Recognition of a clostridial head-tail connector protein by a helical minibinder

A histidine, able both to stack and to hydrogen-bond, stood between two leucines at one end of a largely helical site on the head-tail connector protein from Clostridium. Each binding outcome here was a prediction drawn from a modeled interface, and no structure or affinity was measured.

Target: MTNYFRELTLNEAKKHLRVYHDEDDELIKMYINISQSLMDGLVGTNYYYNSKDVEMSKLLQLMYVADMYENSNSFVTSDTQKNKMAINILHLLSLSKPQE

Starting binder: SSLLDSDSEDDAKDIAQIEKILERARKVFKKVNKELAEAVADASDDEEDKLRLKRAKLMHRIMKGILKELKKVLRKLRKRR

Folding the sequences together gives this model.
């Protein structure tokens, strides 16, 4: 059973945020850590063994990192479409099966 | 496929899985609340203590929002049955 897990890198997050300076590096690293810890707590780690689902988790993680970076103390948004997408991805990750 | 686009048979399966995620979210929220309380109790002007408190506050806010949204989705799915 192959483990496809990869960490979201600082550079990936910065590219997504369009941040080209280093002043917020420690803050963005904290957002990456928070989002990873919360996703794994919510859906478990079965998705590690499915490469498609690992990459889907990075999409969700980038969404949370961006929300934290742009809205520092406001994670929950009134944007119904973003909330629906987040719950749909959490649902899919929670049902993940190893691809081997 | 979208949870909100499911038919009634898929709704029963979706309800059960959302209930499982909600149960996990409540356990995570309990741990996050404990960490927040400890971070508040240990708060100081030290940079490490400041970062711990900031992290704990963010985790608490995120989990509160996730719990709210999970309950909202679950309520909508149950009404469709």
């Amino acid at each position: 059973m192959t483990n496809y897990f990869r960490e979201l890198t600082l550079n990936e997050a910065k590219k997504h945020l369009r941040v080209y300076h280093d002043e917020d590096d420690e803050l963005i690293k904290m957002y990456i850590n928070i989002s990873q810890s919360l996703m794994d707590g919510l859906v478990g780690t079965n998705y590690y063994y499915n490469s498609k689902d690992v990459e889907m988790s990075k999409l969700l993680q980038l969404m949370y990192v961006a929300d934290m970076y742009e809205n520092s103390n406001s994670f929950v948004t009134s944007d119904t479409q973003k909330n629906k997408m987040a719950i749909n991805i959490l649902h899919l990750l929670s049902l993940s099966k190893p691809q081997e | 496929s979208s949870l909100l686009d499911s038919d009634s048979e898929d709704d029963a399966k979706d309800i059960a899985q959302i209930e499982k995620i909600l149960e996990r979210a409540r356990k995570v929220f309990k741990k996050v609340n404990k960490e927040l309380a400890e971070a508040v109790a240990d708060a100081s002007d030290d940079e490490e203590d400041k970062l711990r408190l900031k992290r704990a506050k963010l985790m608490h806010r995120i989990m509160k929002g996730i719990l709210k949204e999970l309950k909202k989705v679950l309520r909508k799915l149950r009404k469709r049955r």

Each mutant was made from the incumbent, the best design so far, and compared with it. The changed residues were the binder's, and the partners they contacted were the target's.

1. Introducing Gln17 to Glu and Arg55 to Met greatly decreased predicted affinity. On the binder's first helix, Glu17 kept glutamine's contacts with His91 and Leu95 and its hydrogen bond to Ser94. On the second, Met55 gave up arginine's bond to Asn33 and shifted from Met30 toward Tyr31. Either change could have been responsible.

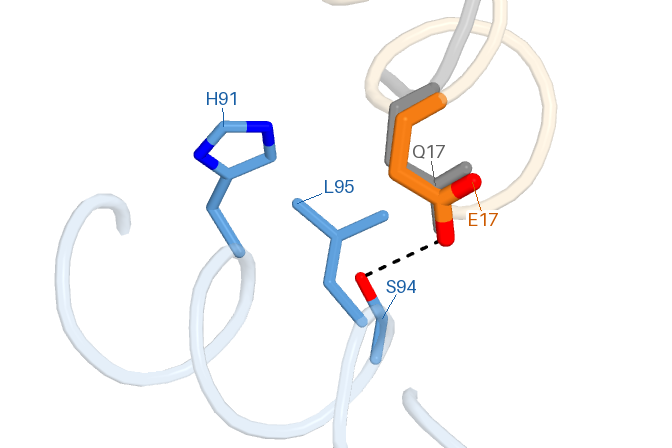
Gln17 to Glu beside target His91, Ser94 and Leu95, with the old side chain gray, the new one orange and target residues blue. These views use one predicted model apiece and draw its polar contacts as dashes; a bond that most other predictions lack is treated as absent in the text.

2. The Arg55 to Leu, Arg61 to Leu mutant engaged the target less strongly in the model than the incumbent did. Leu55 could not hydrogen-bond to Asn33, and Leu61 exchanged Ser74 for Phe75. The binder's Leu58, lying between them, lost Tyr31 and Ile34, so the added hydrocarbon may have disturbed existing packing.

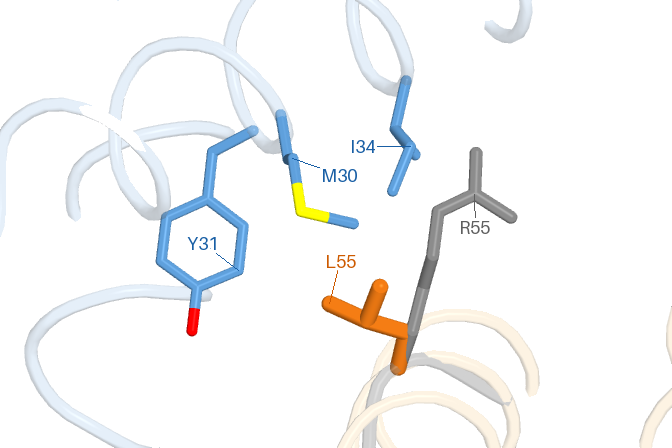
Arg55 to Leu near target Met30, Tyr31 and Ile34, with the old binder laid onto the new pose.

3. Swapped into the incumbent, Ile21 to Leu, Arg55 to Leu and Ile62 to Phe severely impaired predicted binding. No reliable arrangement of the complex emerged. Ile21 had rested on Ser94, and Ile62 on Leu38 and Met68. An aromatic ring might have crowded the latter patch, but that remained conjecture.

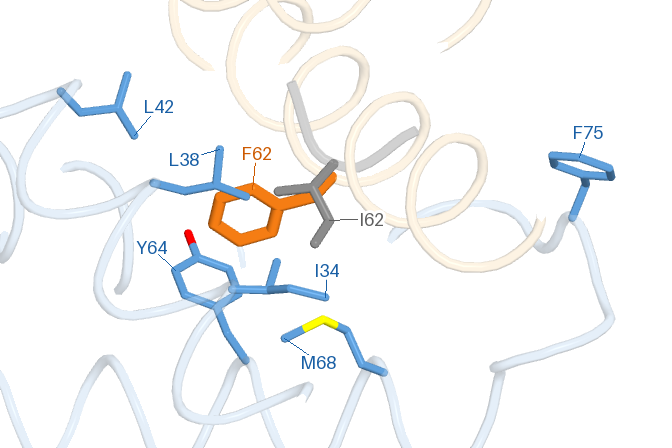
Ile62 to Phe among target residues including Leu38, Tyr64 and Met68.

4. When Met59 to Ile with Ile62 to Phe was assessed, computed binding was far weaker. Ile59 retained Ile34, while Phe62 kept Leu38 and traded Met68 for Tyr64 and Asp67. The binder's Lys54, Arg55 and Leu58 each lost a contact, as though the ring or the newly branched neighbor had unseated the helix.

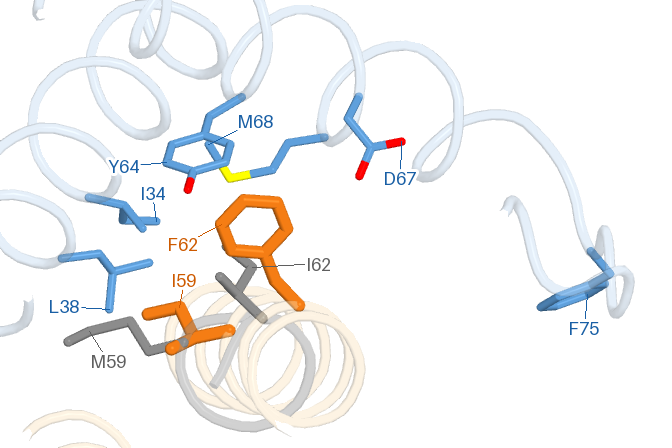
Ile62 to Phe and Met59 to Ile near target Ile34, Leu38, Tyr64 and Met68.

5. For Lys54 to Val, Arg61 to Met and Val73 to Ala, binding was expected to be much weaker. Val54 held Met30 but no longer reached Leu27, Met61 moved from Ser74 to Phe75, and Ala73 lost Ile87. Shorter side chains apparently thinned the packing at both ends of the second helix's contact face.

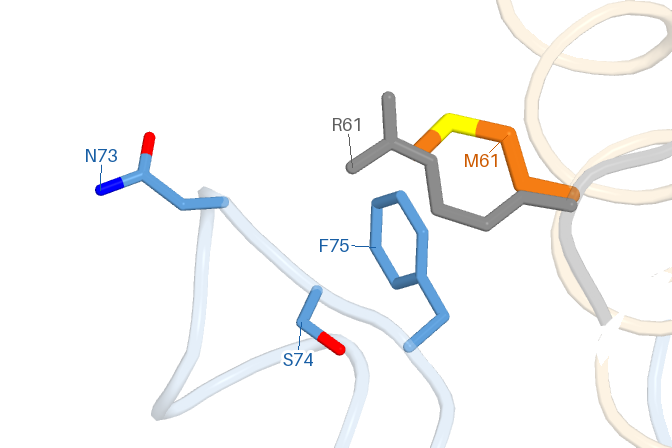
Arg61 to Met beside target Asn73, Ser74 and Phe75.

6. Introducing Leu3 to Thr and Glu69 to Ala sharply lowered predicted affinity. In the binder's N-terminal loop, leucine had covered His91, whereas the smaller, polar threonine made no lasting contact. The binder's Asp14 also lost its bond to that histidine. Ala69 still touched Asn83 and Ile87, so the more visible damage lay around His91.

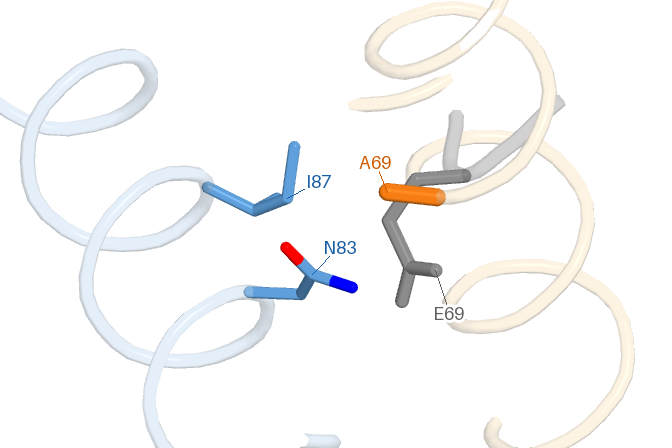
Glu69 to Ala facing target Asn83 and Ile87.

7. The Gln17 to Glu, Arg55 to Ala mutant engaged the target more strongly in the model and became the incumbent. Glu17 kept the bond to Ser94, while Ala55 touched only Met30, relinquishing Ile34 and Asn33. Mutant 1 differed solely in having methionine at 55, so alanine was clearly preferred to it. A small residue probably let the helices settle together more easily.

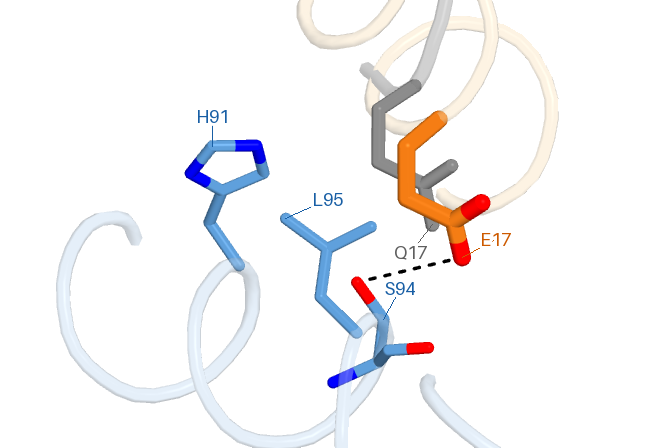
Gln17 to Glu with target His91, Ser94 and Leu95.

8. Placed in the new incumbent, Glu17 to Asp, Ala25 to Asp and Ile62 to Leu badly impaired predicted binding. The model found no dependable pose. Ala25 had grazed Leu42, an unpromising neighbor for a carboxylate, and Ile62 had fitted against Leu38, Tyr64 and Met68. Charge or altered branching could have mattered, though neither was isolated.

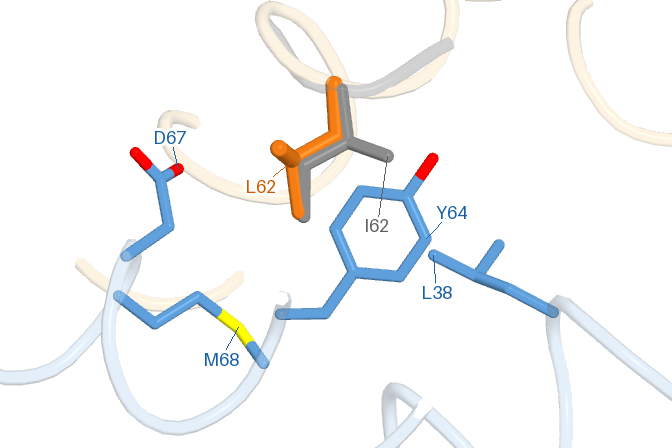
Ile62 to Leu near target Leu38, Tyr64, Asp67 and Met68, with the mutant laid onto the earlier pose.

9. On assessment of Glu17 to Met with Leu58 to Phe, computed binding was far weaker, and the binder could not be placed with confidence. Methionine lacked the oxygens with which Glu17 had bonded to Ser94. Phenylalanine may have been too large for the space leucine had occupied against Tyr31 and Met68.

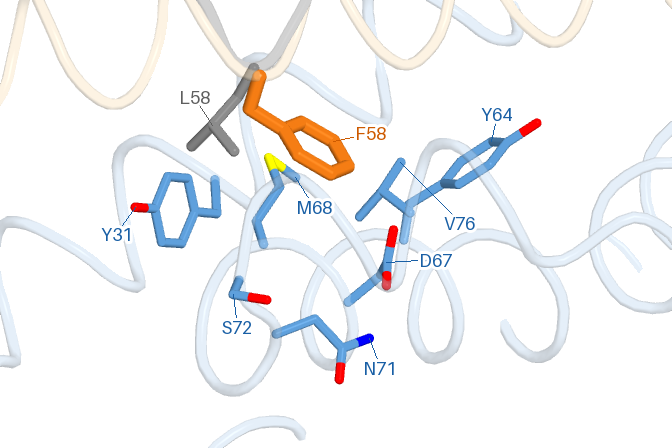
Leu58 to Phe among target residues including Tyr31, Tyr64 and Met68.

10. For Lys54 to Gln with Ala55 to Ile, weaker binding was expected. Gln54 lost lysine's contact with Ser72. Ile55 added Ile34 to Met30, yet the binder's Arg61 lost a salt bridge to Asp67 and its Met63 left Leu38 and Leu42. Bulk at 55 seemed to buy local packing at a cost farther along the helix.

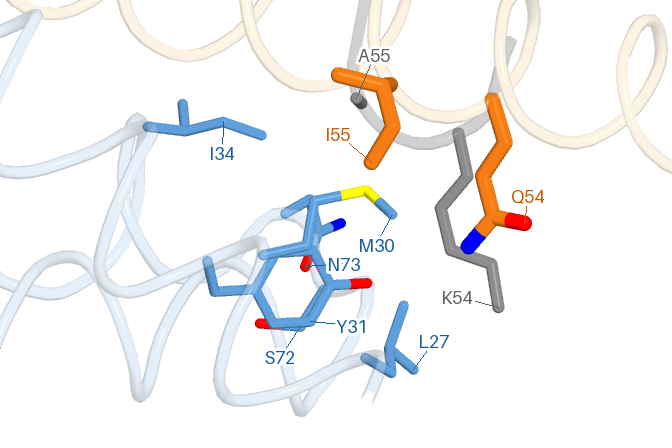
Ala55 to Ile and Lys54 to Gln near target Met30, Ile34 and Ser72.

11. Introducing Arg24 to Met and Glu69 to Asp greatly reduced predicted affinity. Arginine had lain against Leu42 and Val43 and donated a hydrogen bond to the Val43 backbone, whereas methionine merely brushed Gly41 and Leu42. Asp69 bonded to Asn83 but left Lys84 and Ile87. Losing arginine's combination of reach and polarity was a plausible cause.

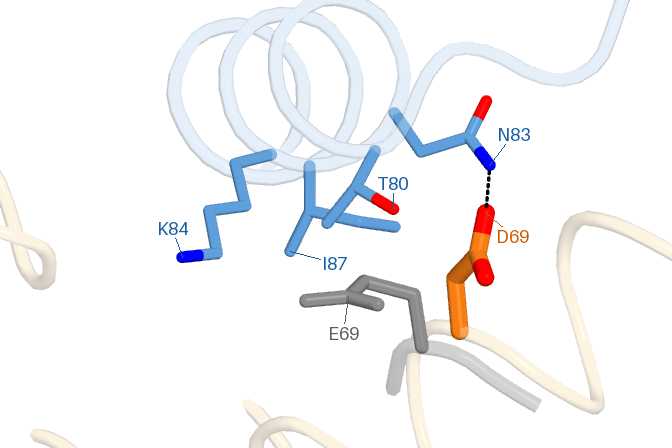
Glu69 to Asp beside target Thr80, Asn83, Lys84 and Ile87.

12. The Glu17 to Asp, Lys27 to Ala mutant was predicted to engage the target more strongly, and both changes were kept. The shorter acid bonded to His91 instead of Ser94 and still lay against Leu95. Position 27 had no stable partner before or after. The histidine bond offered a likely explanation, although the changes were not separated and Asp17 had also appeared in mutant 8.

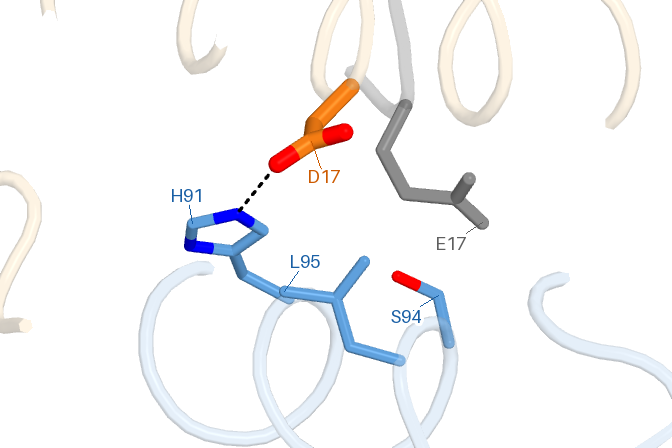
Glu17 to Asp with target His91, Ser94 and Leu95.

13. Swapped into this incumbent, Arg24 to Tyr and Leu70 to Val severely impaired modeled binding, leaving no trustworthy pose. A rigid ring might not have followed arginine's path over Leu42 and Val43, and valine might have fallen short of Ile87, which leucine had reached.

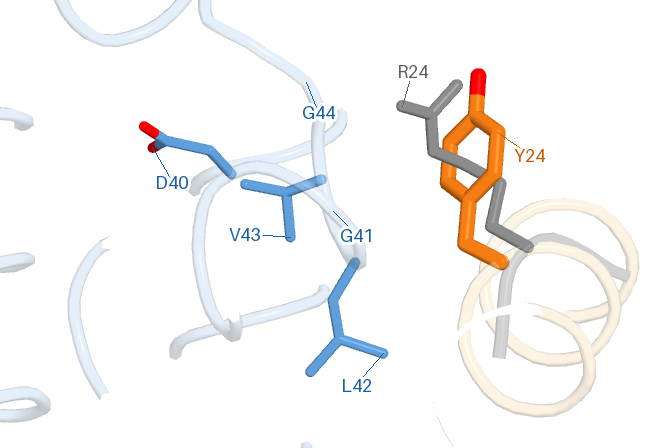
Arg24 to Tyr beside target Asp40 through Gly44.

14. When Arg24 to Ile with Ala25 to Tyr was assessed, predicted binding was far weaker. Again the binder's placement was uncertain. Isoleucine lacked arginine's length and hydrogen-bond donors, while tyrosine put a large ring where alanine had just met Leu42, possibly obstructing the first helix's approach.

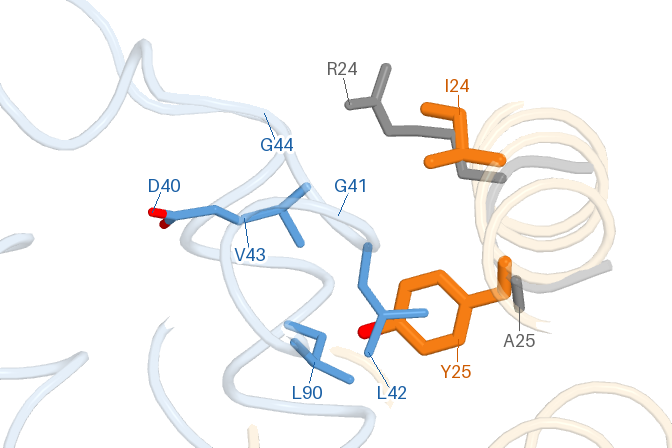
Arg24 to Ile and Ala25 to Tyr near target Gly41, Leu42 and Val43, with the mutant laid onto the earlier pose.

15. For Leu70 to Ile with Lys72 to Glu, much weaker binding was expected. Isoleucine, branching closer to the backbone, only skimmed Ile87, and Glu72 lost lysine's faint contact with Thr80. The binder's distant Arg61 also lost its links to Asp67 and Ser74, suggesting that the disturbance had spread.

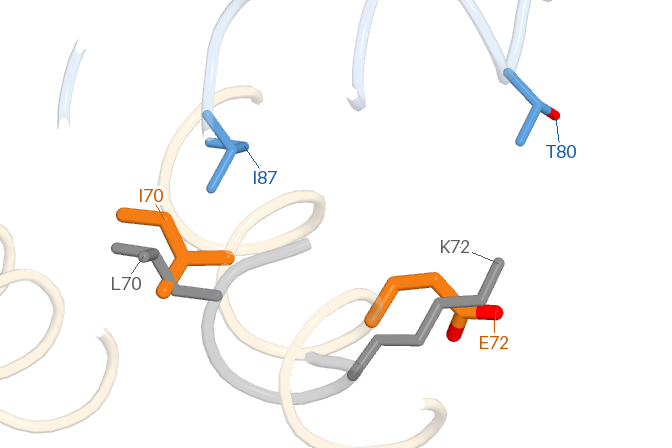
Leu70 to Ile and Lys72 to Glu near target Thr80 and Ile87.

16. Introducing Asp42 to Ser and Arg61 to Lys sharply decreased predicted affinity. Binder position 42 stayed clear of the interface. Arg61 had formed a salt bridge with Asp67 and hydrogen bonds to the backbone of Asn71 and Ser74, and lysine maintained none of them. The branched guanidinium group apparently supplied something that charge alone could not.

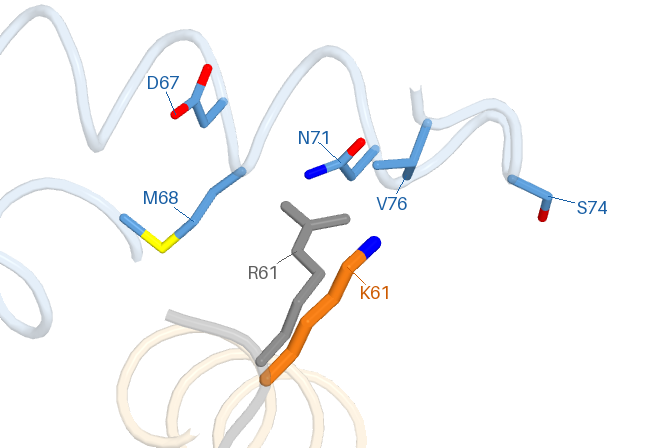
Arg61 to Lys near target Asp67, Asn71 and Ser74.

17. The Asp17 to Trp, Leu51 to Gln, Arg61 to Met mutant engaged the target far less strongly in the model. Trp17 bonded to Ser94 instead of His91, and polar Gln51 loosened leucine's hold on Met30. Met61 touched Val76 but could not reproduce arginine's polar network. Each loss may have contributed.

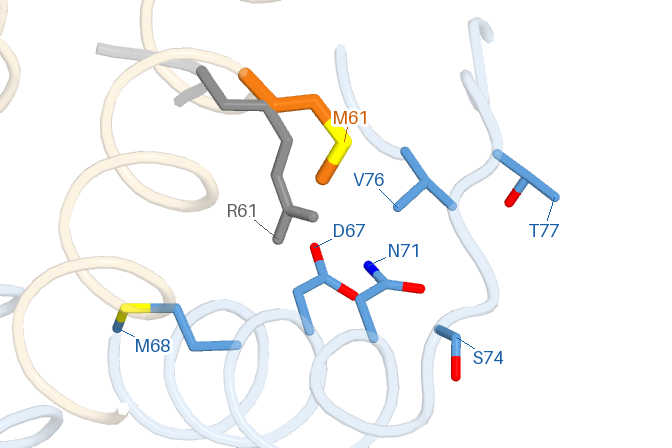
Arg61 to Met near target Asp67, Asn71, Ser74 and Val76.

18. Placed in the incumbent, Lys57 to Ala, Arg61 to Leu and Gly65 to Glu greatly impaired computed binding. None of the new side chains found a steady partner. Gone were the contact of Lys57 with Phe75, the slight approach of Gly65 to Asn83, and the bonds of Arg61 around Asp67, probably the costliest loss.

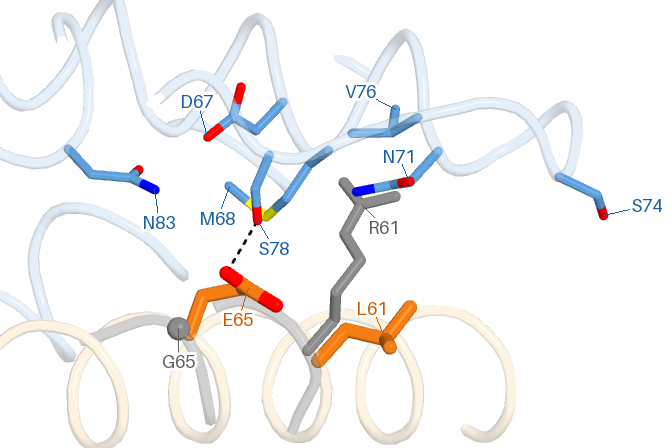
Arg61 to Leu and Gly65 to Glu near target Asp67, Asn71, Ser74 and Asn83.

19. On assessment of Leu58 to Ala, Met59 to Ala and Glu69 to Asp, predicted binding was stronger, and all three were retained. Ala58 still met Tyr31 and Met68, while Ala59 only grazed Ile34 and Leu38. Asp69 kept Asn83 and Ile87 but left Lys84. The binder's Arg61 and Ile62 gained contacts with Asp67, and an unfavorable approach of its Lys76 to target Lys84 disappeared. Trimming may have improved the seating of the helix, though no single change could be credited.

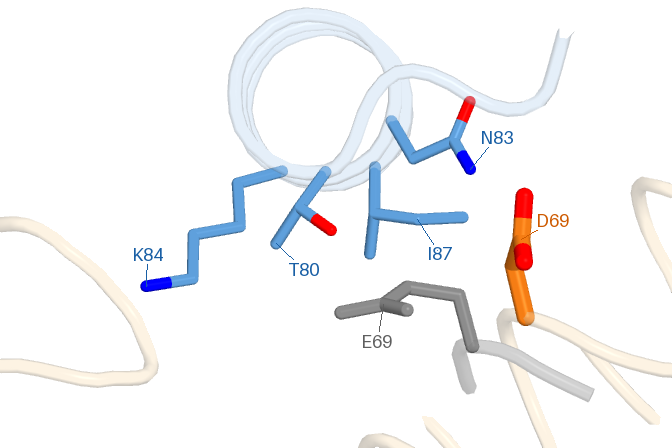
Glu69 to Asp facing target Thr80, Asn83, Lys84 and Ile87.

Mutant 19 was the best design overall, with a confidently modeled interface and far stronger predicted binding than the start. It carried Asp17, Ala27, Ala55, Ala58, Ala59 and Asp69.

Final binder: SSLLDSDSEDDAKDIADIEKILERARAVFKKVNKELAEAVADASDDEEDKLRLKAAKAAHRIMKGILKDLKKVLRKLRKRR

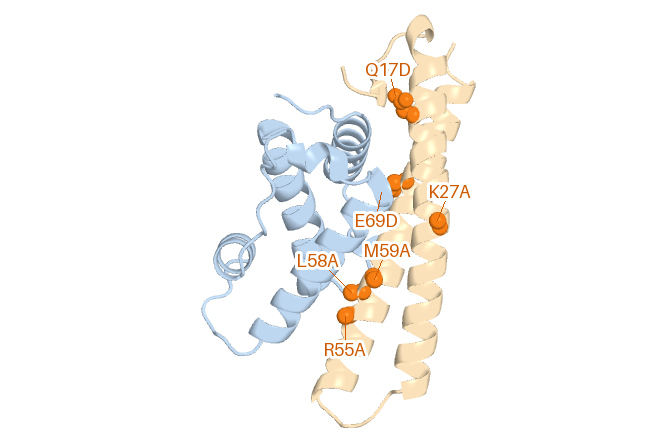
The final complex, with the target pale blue, the binder pale orange and side chains that differ from the start as orange spheres.

The predictions favored a hydrophobic center with polar anchors around it. Binder Ile62, Met63 and Ile66 covered the target patch of Leu38, Leu42, Tyr64 and Met68, while binder Leu70 and Asp69 met Ile87. Binder Arg61 tied down target Asp67 and the nearby backbone, and binder Arg24 lay across Leu42 to reach the backbone of Gly41. Target His91 was best served by leucine at binder position 3 and a short acid at 17. Opposite target Tyr31 and Ile34, alanines at 55, 58 and 59 were favored, with Leu51 packing farther along that target helix.

Since the changes came in groups, the cautions were inferences. The predictions argued against replacing either arginine, adding bulk or charge at 25, putting rings at 58 or 62, enlarging the alanine at 55, and substituting a β-branched residue for Leu70.